The target is a DUF2750 domain-containing protein from Bacillaceae.

Target sequence: MNKIEIEKTMQMEPRKRYEYFIKKIVDFEEVWSLSNEKGWVTSKASDGSLMLHFWPTKEHAKLCAIKEWENSTPESIDLEDFVGNWLPGMLNDGVSISIFYNNIDSITLPINKIMEDIEEELENY

Starting binder: QSGLSRKARVRALMLKFAKAMGMTEEELDAYIASARKKKAKFKPVKPKLYPKVIPKNKDTVGFTVVD

Backbone model:
Amino acid sequence: MNKIEIEKTMQMEPRKRYEYFIKKIVDFEEVWSLSNEKGWVTSKASDGSLMLHFWPTKEHAKLCAIKEWENSTPESIDLEDFVGNWLPGMLNDGVSISIFYNNIDSITLPINKIMEDIEEELENY
Amino acid sequence: QSGLSRKARVRALMLKFAKAMGMTEEELDAYIASARKKKAKFKPVKPKLYPKVIPKNKDTVGFTVVD
């Protein structure tokens, strides 16, 4: 993926970034997050719950490894693991989802909507 | 994945979610369909970066599932 595409997609409006995320993770069958030697990086949601972050590509995640996350690195998650293990675990533990953080904002949606969008995108193939 | 269409693999994946949640196939379909009936609230959020991490599950790649 070239630098221009990465930079342009980082600047897209939240709805467009979400649409890009769904298309990319279905196409490549992987999702990216950030981790360090202690585990997966988080944020706090407004309700006080922990929030996990997911990106469409390694490069997008890497651009967010700054400040408090400076020592983190991108790590891929197979789409099968994301849907079959991560999403159930996050629901059961009350962990919020953050999609395509761009150092300004991110997107959150209910997990059933994310699953619907993944299923719908896969039906186009 | 050998021999399976992408659609069949997707369905198997959604059923893996259902198994992890203790859902029947009918409950899974209703769960996903409810997203269409409720307009999903698409909203940007500004995450507050937090120094705590979620430990990795040493026996699987990913997040620890709680029963």

Every structure and outcome here is computed, and none comes from a measurement.

## Variant 1

Q: What does Leu28Phe do in the binder's second helix?

A: Predicted binding stays about the same, so the starting design remains the current lead. Leucine only grazes target Met115, whereas the larger ring rests against it, to no evident benefit.

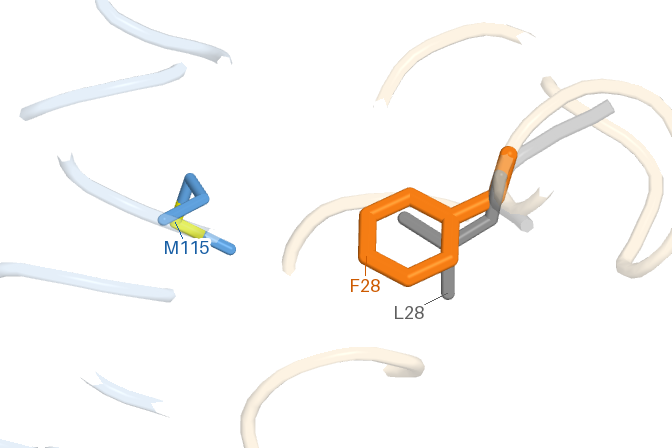
Leu28Phe beside target Met115, with the old side chain gray, the new one orange and target residues blue. Throughout, dashed lines are the polar contacts of just the one model drawn; only those that persist from model to model count as bonds in the text.

## Variant 2

Q: How does the binder loop mutation Phe42Glu fare?

A: The variant is expected to be a much weaker binder. Glutamate forms a salt bridge with target Arg15 but loses the ring's contacts with target Pro14 and Tyr18. A charge pair probably cannot replace nonpolar packing here.

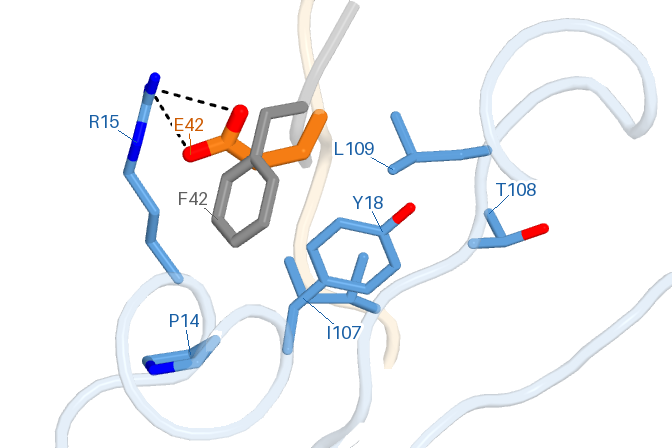
Phe42Glu among target Pro14, Arg15, Tyr18, Ile107 and Leu109.

## Variant 3

Q: What if Gly62Tyr adds a ring to a binder loop?

A: The modelled interface is about as good as before. Glycine skims target Trp40 and tyrosine skims target Asp93, so neither makes a substantial contact.

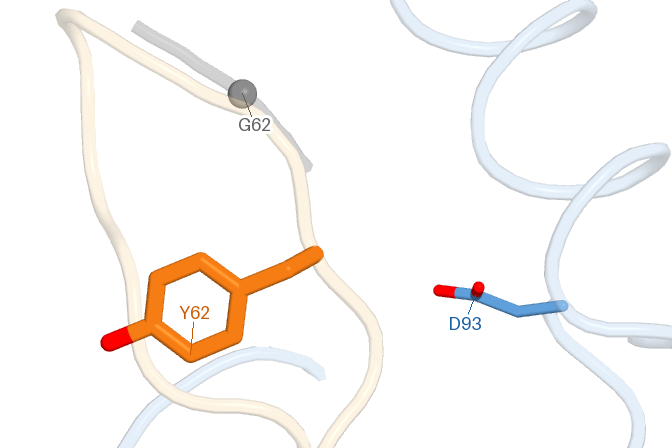
Gly62Tyr near target Asp93, with the old binder laid onto the new pose.

## Variant 4

Q: What comes of pairing Tyr31Met in the second helix with Leu49Phe in a loop?

A: The pair is predicted to bind worse. Methionine still touches target Asn112 but lacks tyrosine's hydrogen bonds to it, and binder Ser34 loses its bond there too. Phe49 keeps leucine's contacts with target Glu68 and Trp69. The lost bonds are a plausible cause, though neither mutation is tested alone.

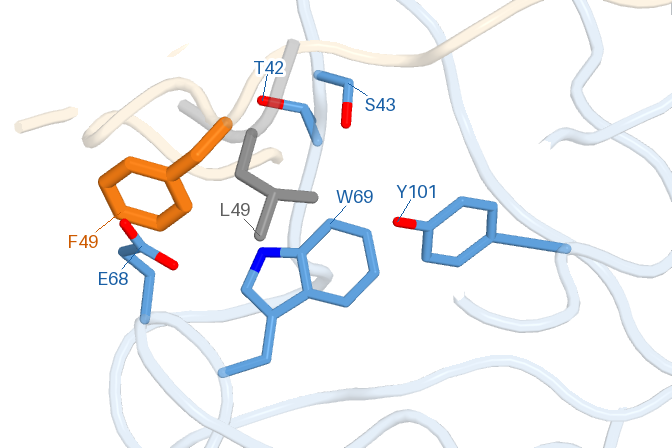
Leu49Phe near target Glu68, Trp69 and Tyr101.

## Variant 5

Q: And Lys46Trp, in the loop after the binder's first strand?

A: This is expected to reduce affinity sharply. Lysine only brushes target Ile104 and Asp105, and the tryptophan cannot be placed reliably, so the contacts leave the drop unexplained.

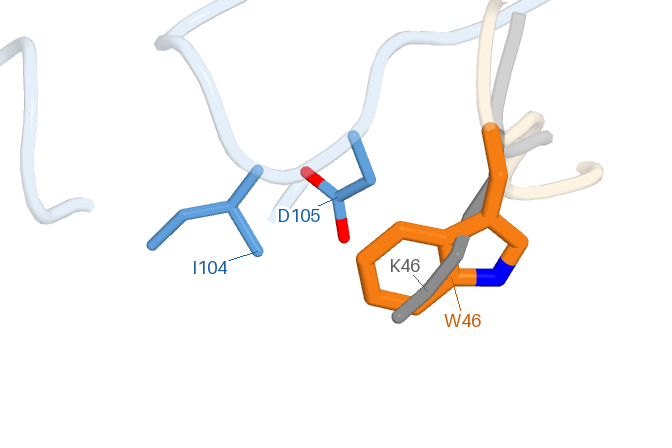
Lys46Trp near target Ile104 and Asp105.

## Variant 6

Q: What happens with Phe17Tyr in the first helix plus the loop mutation Leu49Ala?

A: The modelled interface deteriorates greatly. Phe17 sits among target Val83, Leu87, Pro88, Leu91, Ile111 and Met115, and tyrosine retains only Pro88. Ala49 still reaches target Glu68 and Trp69. The greasy pocket probably disfavors a hydroxyl, although the smaller side chain at 49 may also matter.

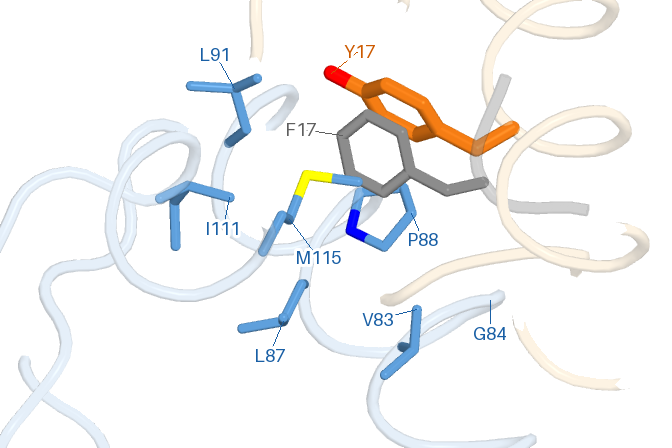
Phe17Tyr with target Val83, Leu87, Pro88, Leu91, Ile111 and Met115.

## Variant 7

Q: How does the binder respond to Leu13Ala in its first helix?

A: It is predicted to bind better, and the variant becomes the current lead. Alanine keeps leucine's contacts with target Glu80 and Val83. Binder Val10 now meets target Leu79 and binder Lys7 pairs with target Glu123, while binder Lys16 loses its salt bridge to Glu80. The smaller side chain may let the helix settle more comfortably.

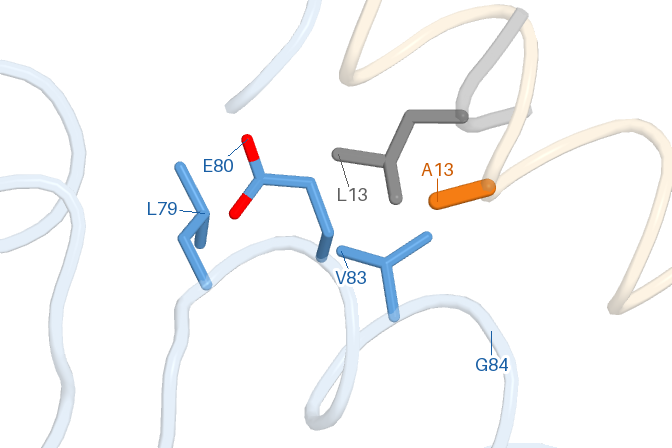
Leu13Ala beside target Leu79, Glu80, Val83 and Gly84.

## Variant 8

Q: What about Ile32Val in the second helix with Lys41Gln in a loop?

A: Expected affinity hardly moves. Valine holds on to target Met115 and Glu116 but no longer reaches Glu119. Glutamine, like lysine, lies at the fringe of target Thr108 and Leu109.

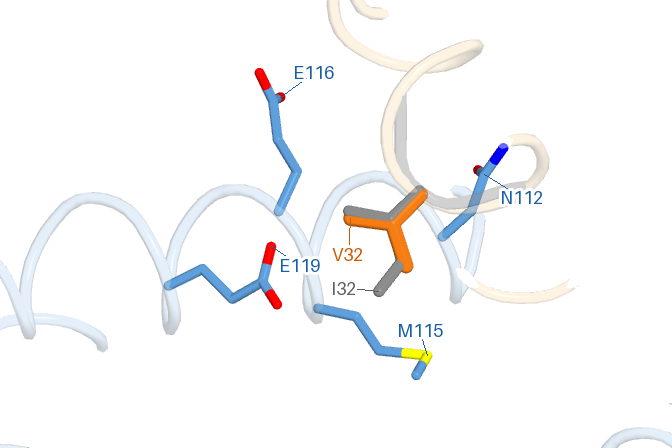
Ile32Val facing target Met115, Glu116 and Glu119.

## Variant 9

Q: What follows when Arg6Tyr and Arg36Leu take a charge from each binder helix?

A: Predicted binding is essentially unchanged. Salt bridges to target Glu29 and Glu116 disappear, but Tyr6 keeps a hydrogen bond to the backbone of target Val26 and lies against Leu79 and Leu122, while Leu36 still touches Glu116. Packing may make up for the lost charge pairs.

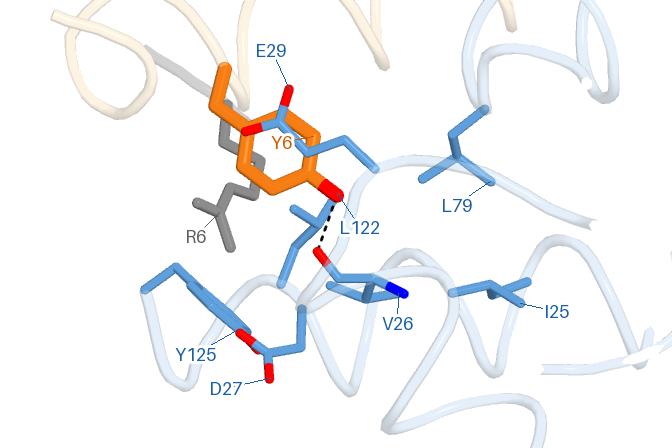
Arg6Tyr among target Val26, Glu29, Leu79, Leu122 and Tyr125.

## Variant 10

Q: Where do Met14Arg in the first helix and Tyr31Phe in the second leave the design?

A: It is a poorer predicted binder. Arg14 gives up methionine's packing with target Val83 and Met115 and forms a salt bridge to Glu119, which binder Arg11 loses. Phe31 gains target Leu91 but lacks the hydroxyl that bonds to the backbone of target Asn112. Either change could be responsible.

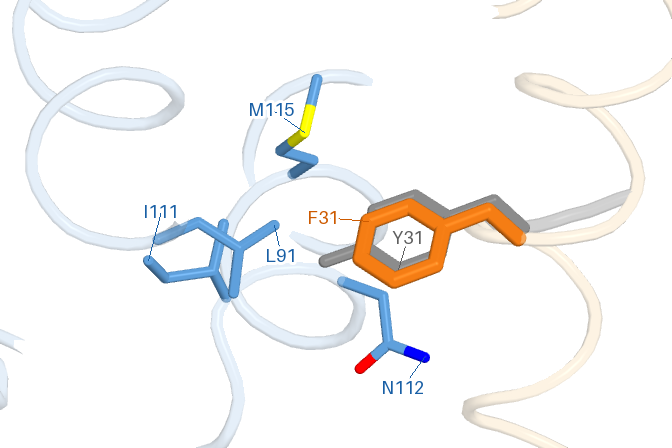
Tyr31Phe beside target Leu91, Ile111, Asn112 and Met115.

## Variant 11

Q: What is the effect of Tyr50Thr, in the loop between the binder's first two strands?

A: It is expected to enhance affinity, and it joins Leu13Ala in the current lead. Threonine loses the ring's contact with target Leu50 but keeps the backbone pairing with target Thr42, adds further hydrogen bonds there, and bonds through its backbone to target Trp69. A hydroxyl close to the main chain seems to suit this polar edge.

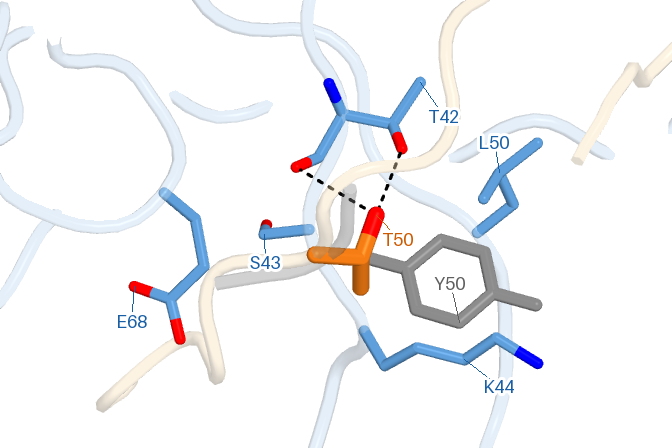
Tyr50Thr with target Thr42, Ser43, Lys44 and Leu50.

## Variant 12

Q: What does Lys41Met do in the loop after the second helix?

A: The modelled interface holds level. Methionine leans on target Pro110, which lysine scarcely reaches, but binder Arg36 and Ala40 lose packing with target Glu116 and Lys113, respectively. These changes may cancel.

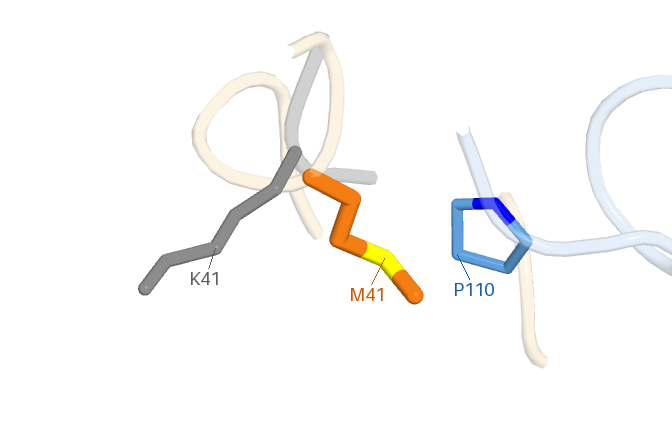
Lys41Met next to target Pro110.

## Variant 13

Q: How does Val45Ser play out in the binder's first strand?

A: The variant is expected to be a weaker binder. The backbone hydrogen bond with target Ser106 survives, but valine's packing against target Met51 and Thr108 is gone. Serine is probably too small and polar to cover that surface.

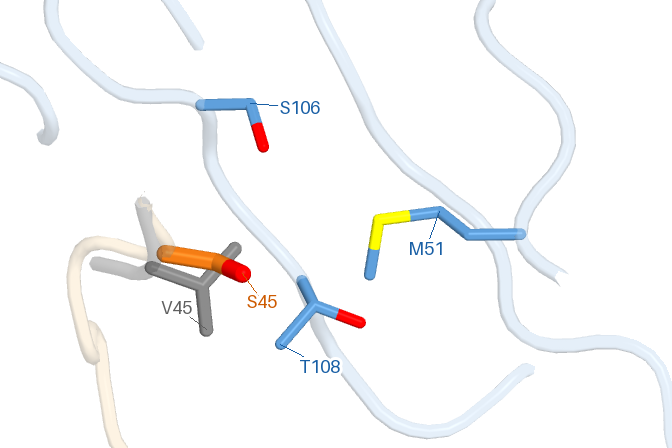
Val45Ser near target Met51, Ser106 and Thr108.

## Variant 14

Q: And Phe63Ser, in the binder's third strand?

A: Predicted affinity is about the same. The ring lies against target Leu52, Gly89, Met90 and Asp93, whereas serine makes no lasting contact. Binder Val61 picks up target Met90, which may compensate, but the contacts do not fully explain this tolerance.

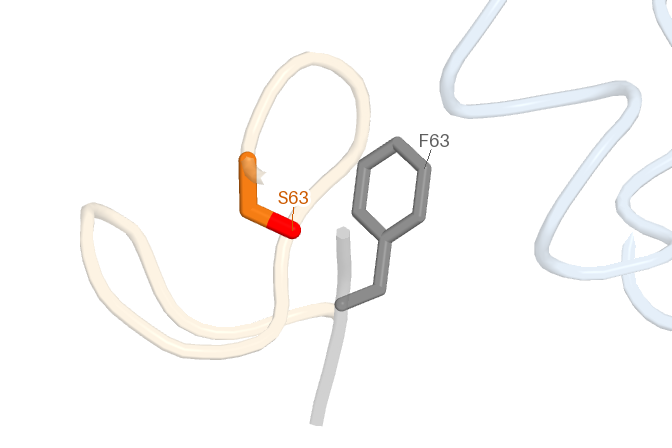
Phe63Ser, with the old binder laid onto the new pose and no target residue close enough to draw.

## Variant 15

Q: What results from the loop mutation Phe42Leu together with Pro55Lys in the second strand?

A: The modelled interface improves, and both mutations enter the current lead. Leu42 keeps target Tyr18 and Ile107, and trades packing with Pro14 and Arg15 for contact with Leu109 and a backbone hydrogen bond to Arg15. Lys55 rests on target Lys38, which proline only grazes. Leucine appears to preserve the nonpolar fit that glutamate lacks, but the gain cannot be assigned to either mutation alone.

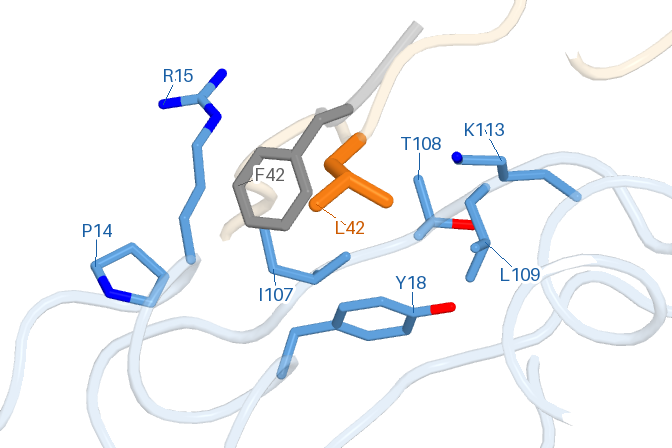
Phe42Leu among target Pro14, Arg15, Tyr18, Ile107 and Leu109.

## Variant 16

Q: What does Lys52Ile do, just before the binder's second strand?

A: The variant is predicted to bind about as well as the current lead, which stays in place. Isoleucine keeps the backbone bonds to target Thr42, removes a like charge near target Lys44 and touches target Leu50. The contacts do not explain why this brings no gain.

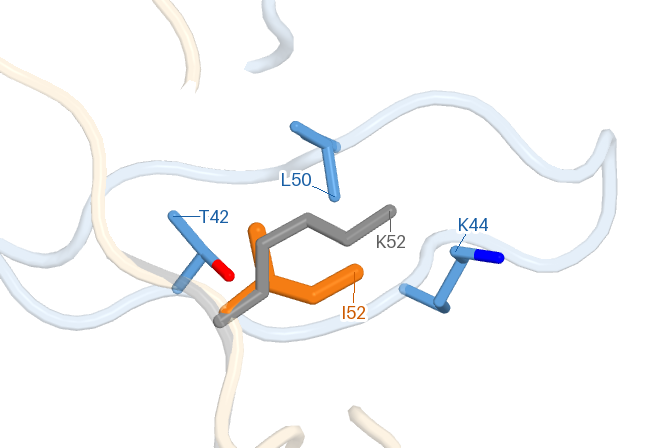
Lys52Ile beside target Thr42, Lys44 and Leu50.

## What the predictions favor

The best design carries Leu13Ala, Phe42Leu, Tyr50Thr and Pro55Lys, and is a far better predicted binder than the start.

Its sequence: QSGLSRKARVRAAMLKFAKAMGMTEEELDAYIASARKKKAKLKPVKPKLTPKVIKKNKDTVGFTVVD

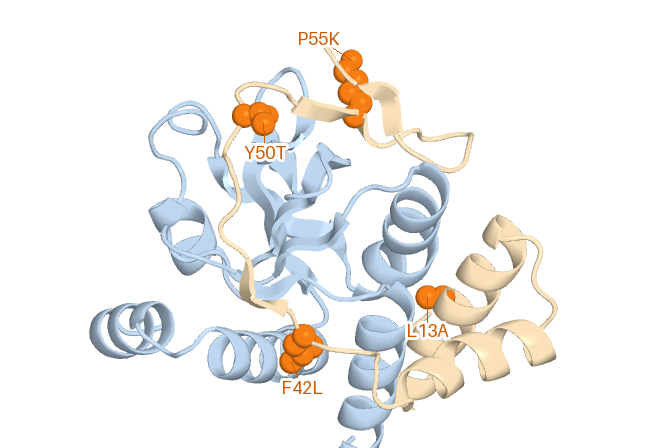
The whole final complex, with the target pale blue, the binder pale orange and side chains that differ from the start as orange spheres.

In the binder's helices, the predictions favor a small residue at 13 and phenylalanine at 17, filling the hydrophobic pocket around target Leu87 and Ile111. They also favor nonpolar methionine at 14 and a tyrosine at 31 that hydrogen-bonds to target Asn112, although the evidence for 14, 17 and 31 comes from paired mutations.

Along the binder's extended stretch, they favor backbone pairing with the target, supported by nonpolar side chains at 42 and 45 and a compact hydrogen-bonding threonine at 50. Lysine at 55 is supported only in company with Leu42.

Binder positions 6, 28, 32, 36, 41, 52, 62 and 63 tolerate the substitutions tried. The predictions argue against glutamate at 42, serine at 45, tryptophan at 46 and, probably, a hydroxyl on the ring at 17.